# Shaping a minibinder against CheD

The starting design is a helical minibinder of 66 residues, modelled against the probable chemoreceptor glutamine deamidase CheD from bacteria. Every structure and outcome here is a computed prediction, and none comes from an assay.

Target sequence: MAVKCIKVGMGELHTGVSGEVLTAYGIGSCIVVVCFDEEKPLAGMLHAMLPEKMGKAHDKNRYADTGIENLVKSMIDLGVNIKNMRAKIFGGARMFEIGNESDAIGSRNIKKAKEILERKGIPILGEDTGSNYGRTIEYFVAEKKAQVRSFGRDIKIV

Starting binder: MTEVERRDRAYRRRYPRRYRRIVRLLRRRGISRAMARRAIGIMYGLIAYNDASVEDFVELVVAELR

Co-folded model of the target and the binder:
Amino acid sequence: MAVKCIKVGMGELHTGVSGEVLTAYGIGSCIVVVCFDEEKPLAGMLHAMLPEKMGKAHDKNRYADTGIENLVKSMIDLGVNIKNMRAKIFGGARMFEIGNESDAIGSRNIKKAKEILERKGIPILGEDTGSNYGRTIEYFVAEKKAQVRSFGRDIKIV
Amino acid sequence: MTEVERRDRAYRRRYPRRYRRIVRLLRRRGISRAMARRAIGIMYGLIAYNDASVEDFVELVVAELR
């Protein structure tokens, strides 16, 4: 059976079902959030750029704050009870060694994602965030597991 | 030559017009030419594998360097 890969580009949100893999390539300081049903083989992946709007209005999925709201809403629209919803988060690396790490956009993306998920009562069951290297995320919807690839590093299962 | 430098050169060769536009826009935001080229190499995966606009990439780099 052929595996269907769904690319989740920057500022995009896609959902998937059993037999599908939600994939985000080349994640630096962006934050990738997966929401999934604890029981059903249903998931959504958001690839957000910035923690919040920082200028002209753009698509809501570009921002962690509005994008995660849309992700959760999309999952609910697919019939996921929020009590069964779980999350995993990835990315938020510090790609440039300038300034304080806590002020870096990657750290702010992580903080914002955690803040919103906590406020909504959605447990974070897996995390591969921070550090200074890029990631490629493949989330296998049926298995509820992500493969995280980074240059020169072993594949990590989250 | 570092991997960042290789990626910068590869992007410049493959997408010369986009490369010039990225560098120009970053320079207008006060980022040096050297740092703009480094940003392209560092974030190659983002600009090579995603359908991000030049404007989105520029905004992200500016946010990263603030």

The binder lays its third and fourth helices, and the loop between them, mostly across target loops. Its Ala39, Ile42, Met43, Glu64 and Leu65 gather around the target's Phe96, while its Leu46, Asn50 and Ala52 meet the target's Met10. Polar links join binder Tyr49 to target Lys7, binder Asp56 to target Arg62, and binder Glu64 to target Ser29.

Each mutant is made from, and compared with, the best design so far, called the template.

## Phenylalanine in place of Leu46

Does phenylalanine in place of Leu46 improve binding?

Prediction: No, it is roughly neutral. The larger helix 3 side chain keeps the target's Met10 and also reaches its Cys30, but binder Ala52 and Asp56 lose packing contacts. These changes may cancel, and the template stands.

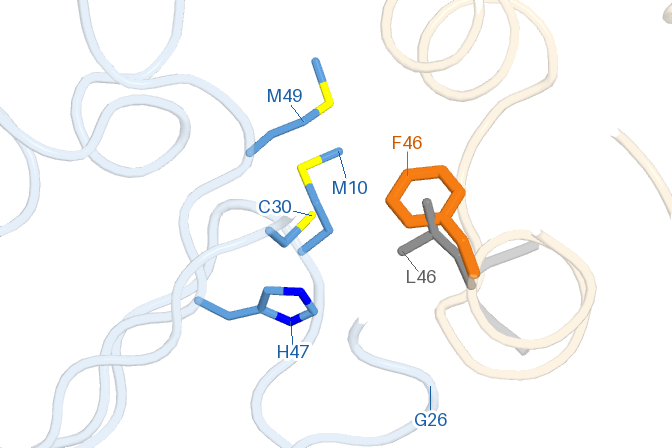
Phenylalanine replaces Leu46 near target Met10 and Cys30, with the old side chain gray, the new one orange and target residues blue. Throughout, dashed lines are the polar contacts of just the one model drawn; the description keeps to bonds found in a majority of the models.

## Glycine in place of Ile47

Which way does glycine in place of Ile47 shift affinity?

Prediction: Neither way; affinity is likely unchanged. Ile47, in helix 3, has no lasting hold on the target, and glycine only grazes target Tyr25 and Gly26. Binder Leu46 gains contacts while Asn50 loses its hydrogen bond. Isoleucine stays.

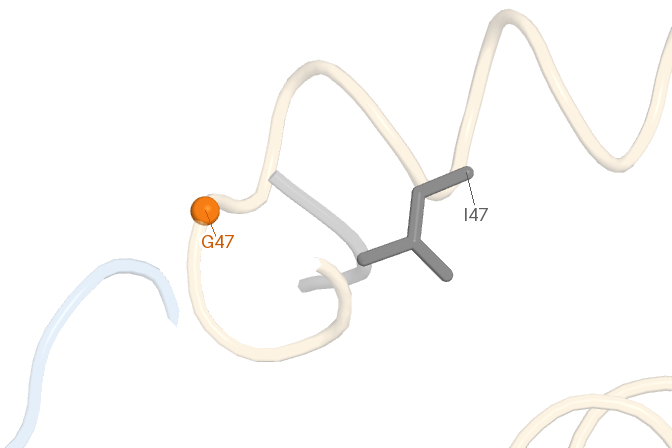
Glycine replaces Ile47, with the old binder laid onto the new pose.

## Tyrosine in place of Arg38, proline in place of Ser53

Is the effect of tyrosine in place of Arg38, with proline in place of Ser53, positive, negative or null?

Prediction: Positive. Arg38, in helix 3, makes no regular contact, whereas tyrosine rests against the target's Phe96, ring meeting ring. Position 53 stays off the target, though proline may stiffen the binder's loop. Either mutation could be responsible, and both enter the template.

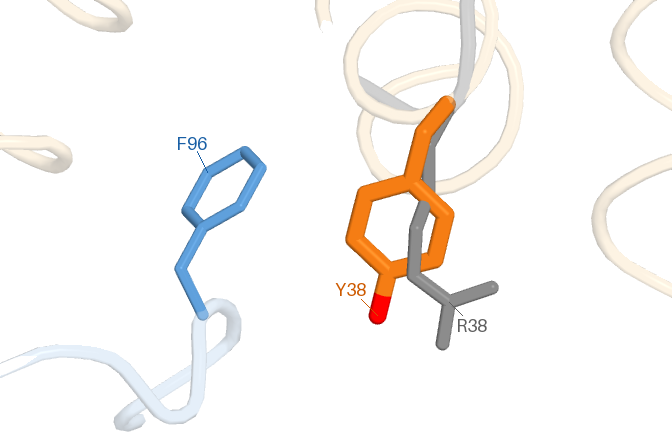
Tyrosine replaces Arg38 beside target Phe96.

## Glycine in place of Ile47, with Tyr38 and Pro53 present

Suppose we skip glycine in place of Ile47 on this template. Would we miss a better binder?

Prediction: No, binding declines sharply. Neither residue engages the target, yet the binder moves: its Leu46 leaves target Met10, and its Tyr49 trades target Lys7 and Tyr25 for other partners. Glycine may loosen the helix, although the contacts do not explain why it was tolerated earlier. The template is kept.

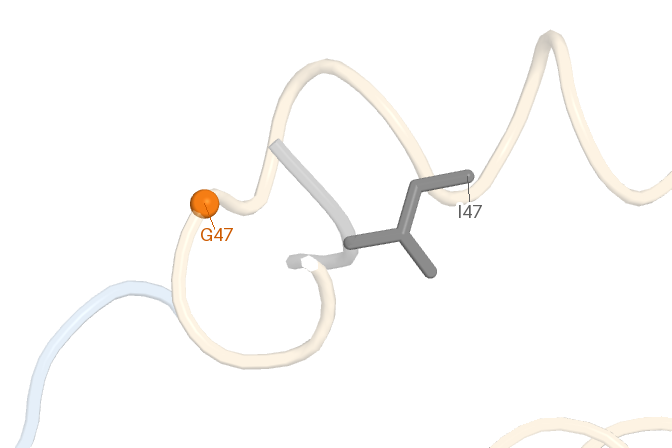
Glycine replaces Ile47, with the old binder overlaid on the new pose.

## Leucine in place of Tyr38

With leucine in place of Tyr38, does binding go down?

Prediction: No, it stays level. Leucine gives up the contact with target Phe96, so that contact seems dispensable. The earlier gain may owe something to Pro53 or to removing arginine. Tyrosine remains.

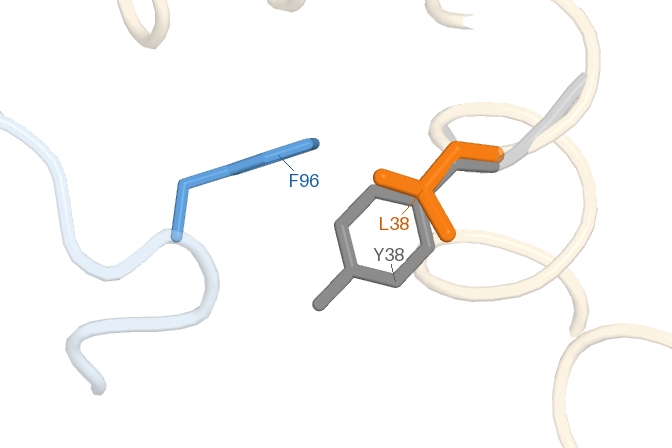
Leucine replaces Tyr38 near target Phe96.

## Valine in place of Leu46, isoleucine in place of Asn50

With valine in place of Leu46 and isoleucine in place of Asn50, is binding tightened or loosened?

Prediction: Greatly loosened, by the look of it. The shorter valine keeps target Gly26 but misses Met10. Isoleucine, in the binder's loop, cannot make asparagine's side-chain hydrogen bond to the backbone of target Tyr25. Binder Tyr49 also loses its bond to target Lys7. Either mutation may be to blame, and neither is kept.

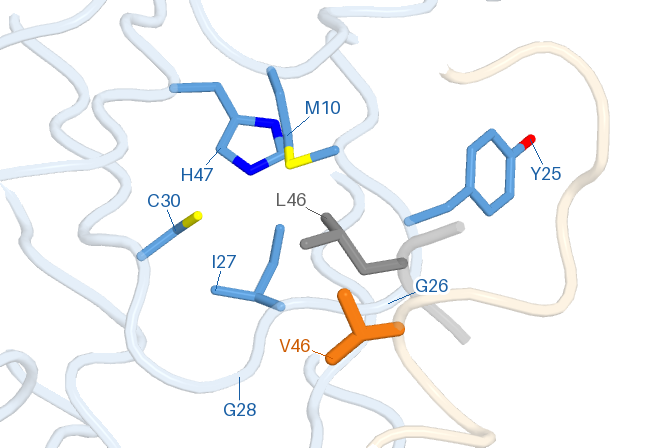
Valine replaces Leu46 among target residues including Met10, Tyr25 and Gly26.

## Asparagine in place of Ile42, aspartate in place of Phe57

Does asparagine in place of Ile42, with aspartate in place of Phe57, improve binding?

Prediction: No, it makes binding far worse, and the mutant cannot be placed reliably. In the template, Ile42 of helix 3 lies against target Met95 and Phe96, and Phe57 of helix 4 against target Met10. Polar replacements probably suit these oily surfaces poorly and may also weaken the binder's fold. Both are discarded.

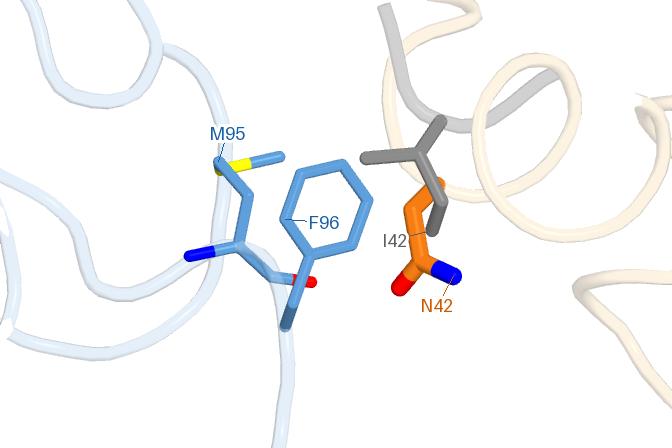
Asparagine replaces Ile42 near target Met95 and Phe96.

## Glutamate in place of Ala39, arginine in place of Glu64

In which direction does affinity move with glutamate in place of Ala39 and arginine in place of Glu64?

Prediction: Steeply downward, with no trustworthy bound arrangement. In the template both residues touch target Phe96, and Glu64, in helix 4, hydrogen-bonds to target Ser29. A larger, charged residue at 39 may crowd the ring, while arginine cannot accept a hydrogen bond as glutamate does. The template holds.

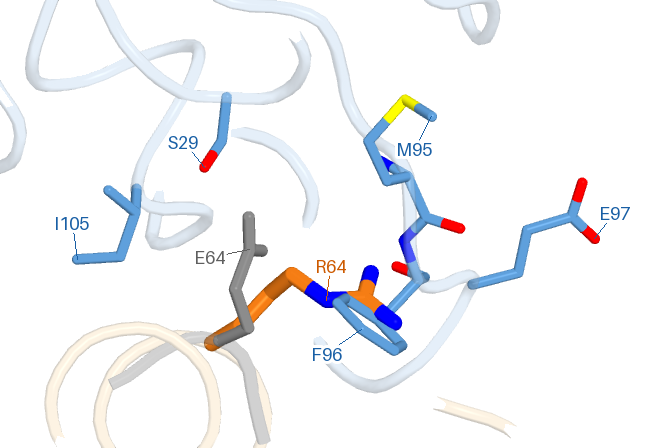
Arginine replaces Glu64 near target Ser29 and Phe96, with the mutant laid onto the earlier design's pose.

## Serine in place of Ala52, isoleucine in place of Phe57

Is the effect of serine in place of Ala52, with isoleucine in place of Phe57, positive, negative or null?

Prediction: Negative. Serine retains alanine's contact with target Met10, but isoleucine only brushes it where phenylalanine sat firmly. Binder Leu46 also slips off Met10, and binder Tyr49 and Asn50 lose their hydrogen bonds. The disturbance around Met10 plausibly explains the decline, and the pair is dropped.

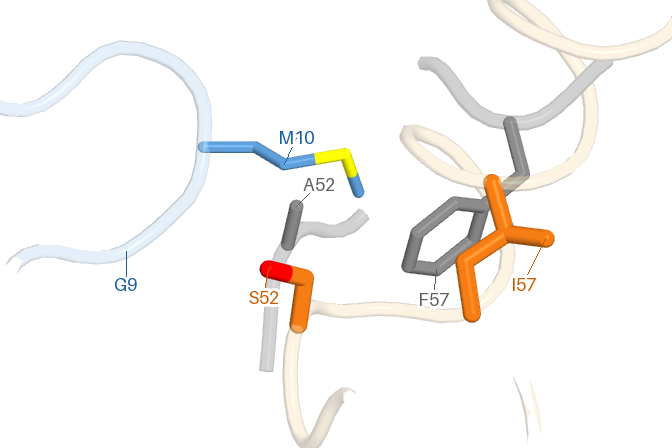
Serine replaces Ala52 and isoleucine replaces Phe57 near target Gly9 and Met10.

## Histidine in place of Met43

If we pass over histidine in place of Met43, do we miss a better binder?

Prediction: Yes, it binds better. Met43, in helix 3, only skims target Phe96 in this template, whereas histidine settles against target Met95, perhaps because a flat ring fits there well. Binder Met35 now reaches target Phe96, Leu60 reaches target Cys30, and Asp51 forms a salt bridge with target Lys7, although Phe57 leaves target Met10. His43 joins the template.

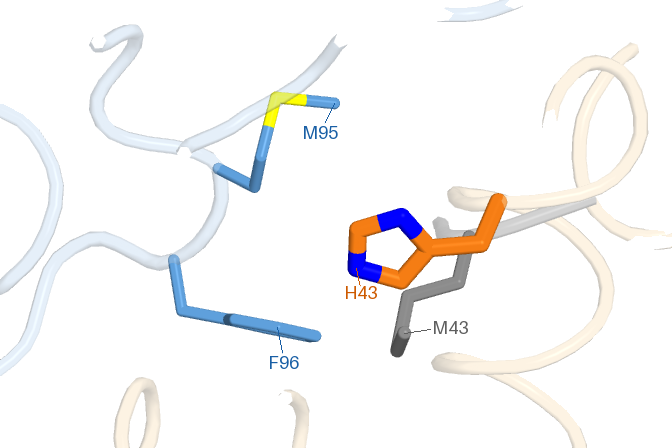
Histidine replaces Met43 beside target Met95 and Phe96.

## Glycine in place of Ile47, with His43 present

Does binding now fall with glycine in place of Ile47?

Prediction: Yes, it falls. Position 47 still has no stable partner, but the binder repositions, and its Met35, His43 and Leu46 lose target Phe96, Met95 and Met10 respectively. The effect again looks indirect, and isoleucine is retained.

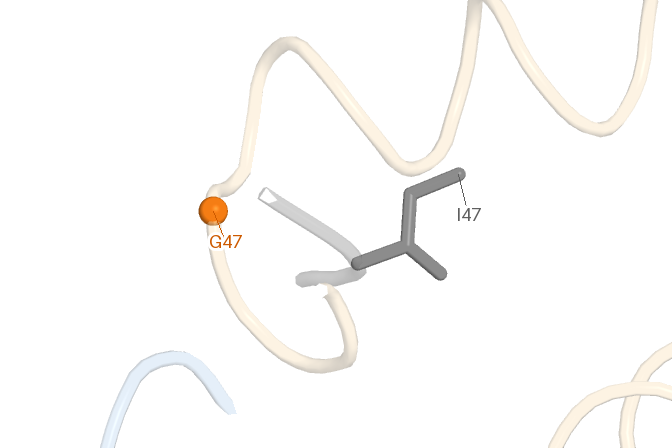
Glycine replaces Ile47, with the old binder superimposed on the new pose.

## Alanine in place of Leu46, arginine in place of Tyr49

Do alanine in place of Leu46 and arginine in place of Tyr49 tighten or loosen binding?

Prediction: They seem to loosen it greatly. Alanine falls short of target Met10. Arginine, in helix 3, still lies along target Tyr25 but lacks the backbone hydrogen bond to target Lys7, and binder Asp51 loses its salt bridge to that lysine. Both mutations may contribute, and the template is unchanged.

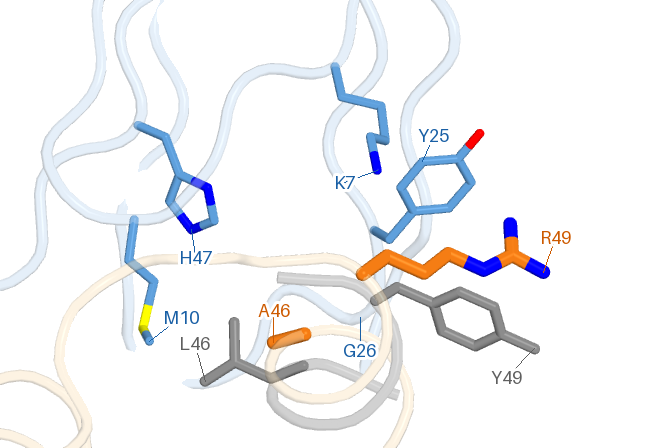
Alanine replaces Leu46 and arginine replaces Tyr49 near target Lys7, Met10 and Tyr25.

## Glutamate in place of Asp8, glycine in place of Ile47

Does glutamate in place of Asp8, with glycine in place of Ile47, improve binding?

Prediction: No, it makes binding worse. Position 8, in helix 1, stays clear of the target, and glycine scarcely meets target Gly26. The binder sits differently, losing contacts with target Phe96, Met10 and Lys7. Glycine alone also sets this template back, making it the likelier cause. Neither mutation is adopted.

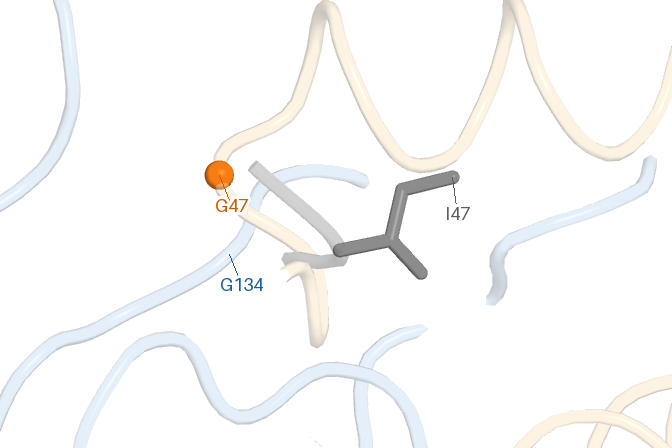
Glycine replaces Ile47 near target Gly134, with the old binder laid onto the new pose.

## Arginine in place of Glu3, aspartate in place of Asn50

Which way do arginine in place of Glu3 and aspartate in place of Asn50 shift affinity?

Prediction: Upward; affinity likely rises. Glu3, in helix 1, hardly reaches target Phe151, while arginine lies against it, a pairing that suits a cation and an aromatic ring. Aspartate exchanges asparagine's hydrogen bond to the target's Tyr25 backbone for one to its Met10 backbone, and nestles against Gly9 and Met10. The credit cannot be divided, and both enter the template.

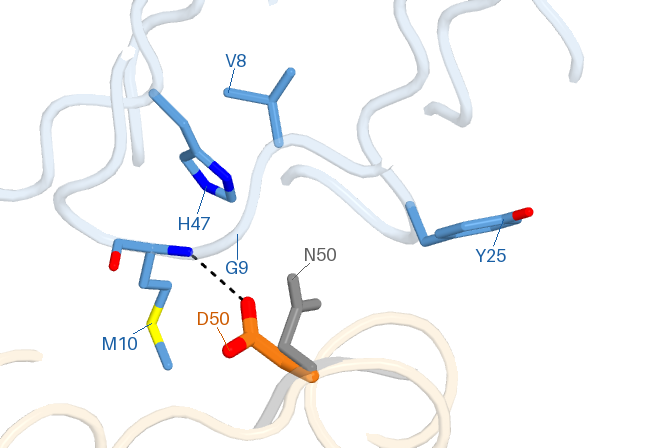
Aspartate replaces Asn50 near target Gly9, Met10 and Tyr25.

## Asparagine in place of Leu46, methionine in place of Glu64

Is the effect of asparagine in place of Leu46, with methionine in place of Glu64, positive, negative or null?

Prediction: Strongly negative, and no dependable placement emerges. Asparagine puts a polar group where leucine covered target Met10 and Gly26. Methionine could suit target Phe96 and Ile105, but is a poor substitute in glutamate's hydrogen bond to target Ser29. Either mismatch could matter, and both mutations are set aside.

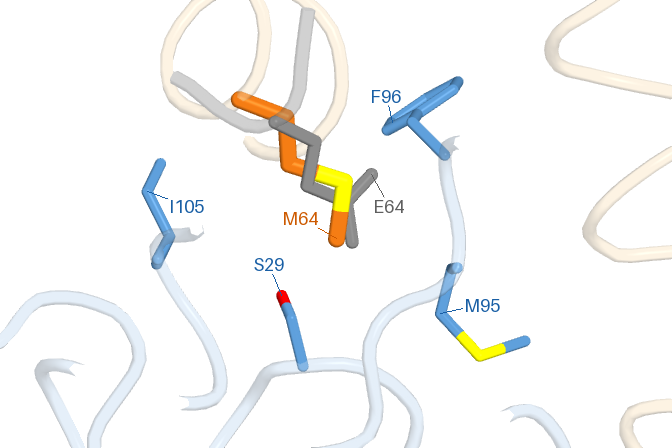
Methionine replaces Glu64 near target Ser29, Phe96 and Ile105.

## Arginine in place of Tyr49, glutamate in place of Asp50

Would leaving out the mutant with arginine in place of Tyr49 and glutamate in place of Asp50 cost us a better binder?

Prediction: No, binding declines. Arginine gives up tyrosine's contact with target Tyr25 and the backbone bond to target Lys7, and brings its positive charge close to that lysine's. Glutamate, one carbon longer than aspartate, loses hold of target Gly9 and Met10. Repulsion and poor fit may both count, and the template stays.

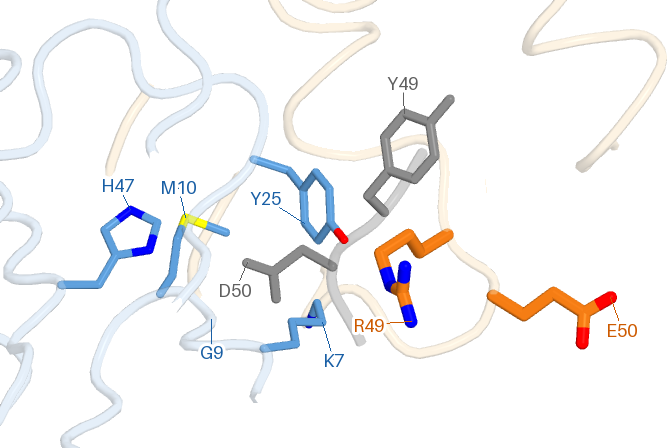
Arginine replaces Tyr49 and glutamate replaces Asp50 near target Lys7, Gly9, Met10 and Tyr25.

## Glutamate in place of Asp50, tryptophan in place of Ala52

With glutamate in place of Asp50 and tryptophan in place of Ala52, does binding go down?

Prediction: Yes, a long way. Glutamate again forfeits aspartate's contacts, including the hydrogen bond to the target's Met10 backbone. Tryptophan touches Met10 as alanine did, but its bulk finds no new partner and may strain the loop. Neither is carried forward.

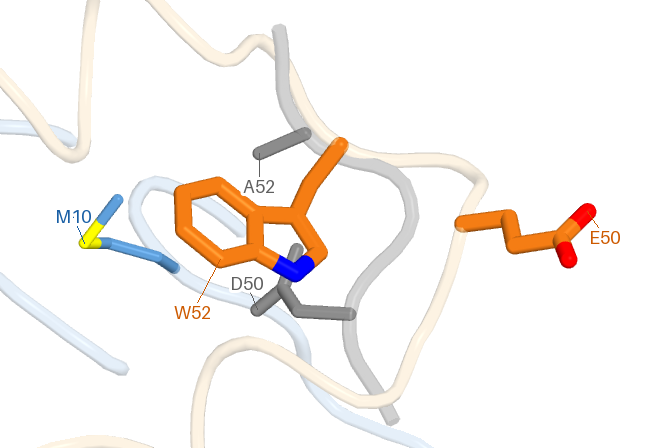
Glutamate replaces Asp50 and tryptophan replaces Ala52 near target Met10, with the old binder laid onto the new pose.

## What CheD asks of a binder

The best design carries Arg3, Tyr38, His43, Asp50 and Pro53. It is predicted to bind far better than the start, and its interface is modelled with confidence.

Final binder: MTRVERRDRAYRRRYPRRYRRIVRLLRRRGISRAMARYAIGIHYGLIAYDDAPVEDFVELVVAELR

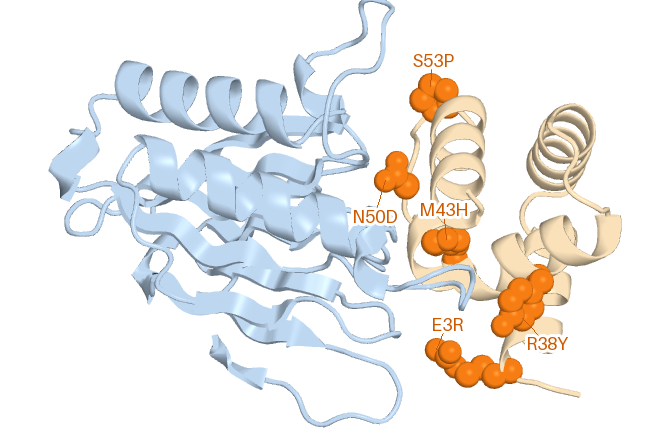
The final complex shows the target in pale blue, the binder in pale orange and the side chains that differ from the start as orange spheres.

The predictions favor largely nonpolar cover for the target's Met95 and Phe96, supplied by binder Met35, Ala39, Ile42 and Leu65, together with His43, whose benefit shows in a single mutation. Tyrosine and leucine serve about equally at binder position 38. Around target Met10, they favor a sizeable hydrophobic residue at binder position 46, the short aspartate at 50 and a small alanine at 52.

Polar partners complete the modelled interface: binder Tyr49 and Asp51 with target Lys7, binder Asp56 with target Arg62, and binder Glu64 with target Ser29. Binder Arg3 adds a contact with target Phe151.

The predictions disfavor glycine at binder position 47 in the improved templates, even though that position makes little contact. With less certainty, because these mutations come in pairs, they also disfavor small or polar residues at 46, polar or charged ones at 39 and 42, arginine at 49, glutamate at 50, tryptophan at 52, and replacing Phe57 or Glu64.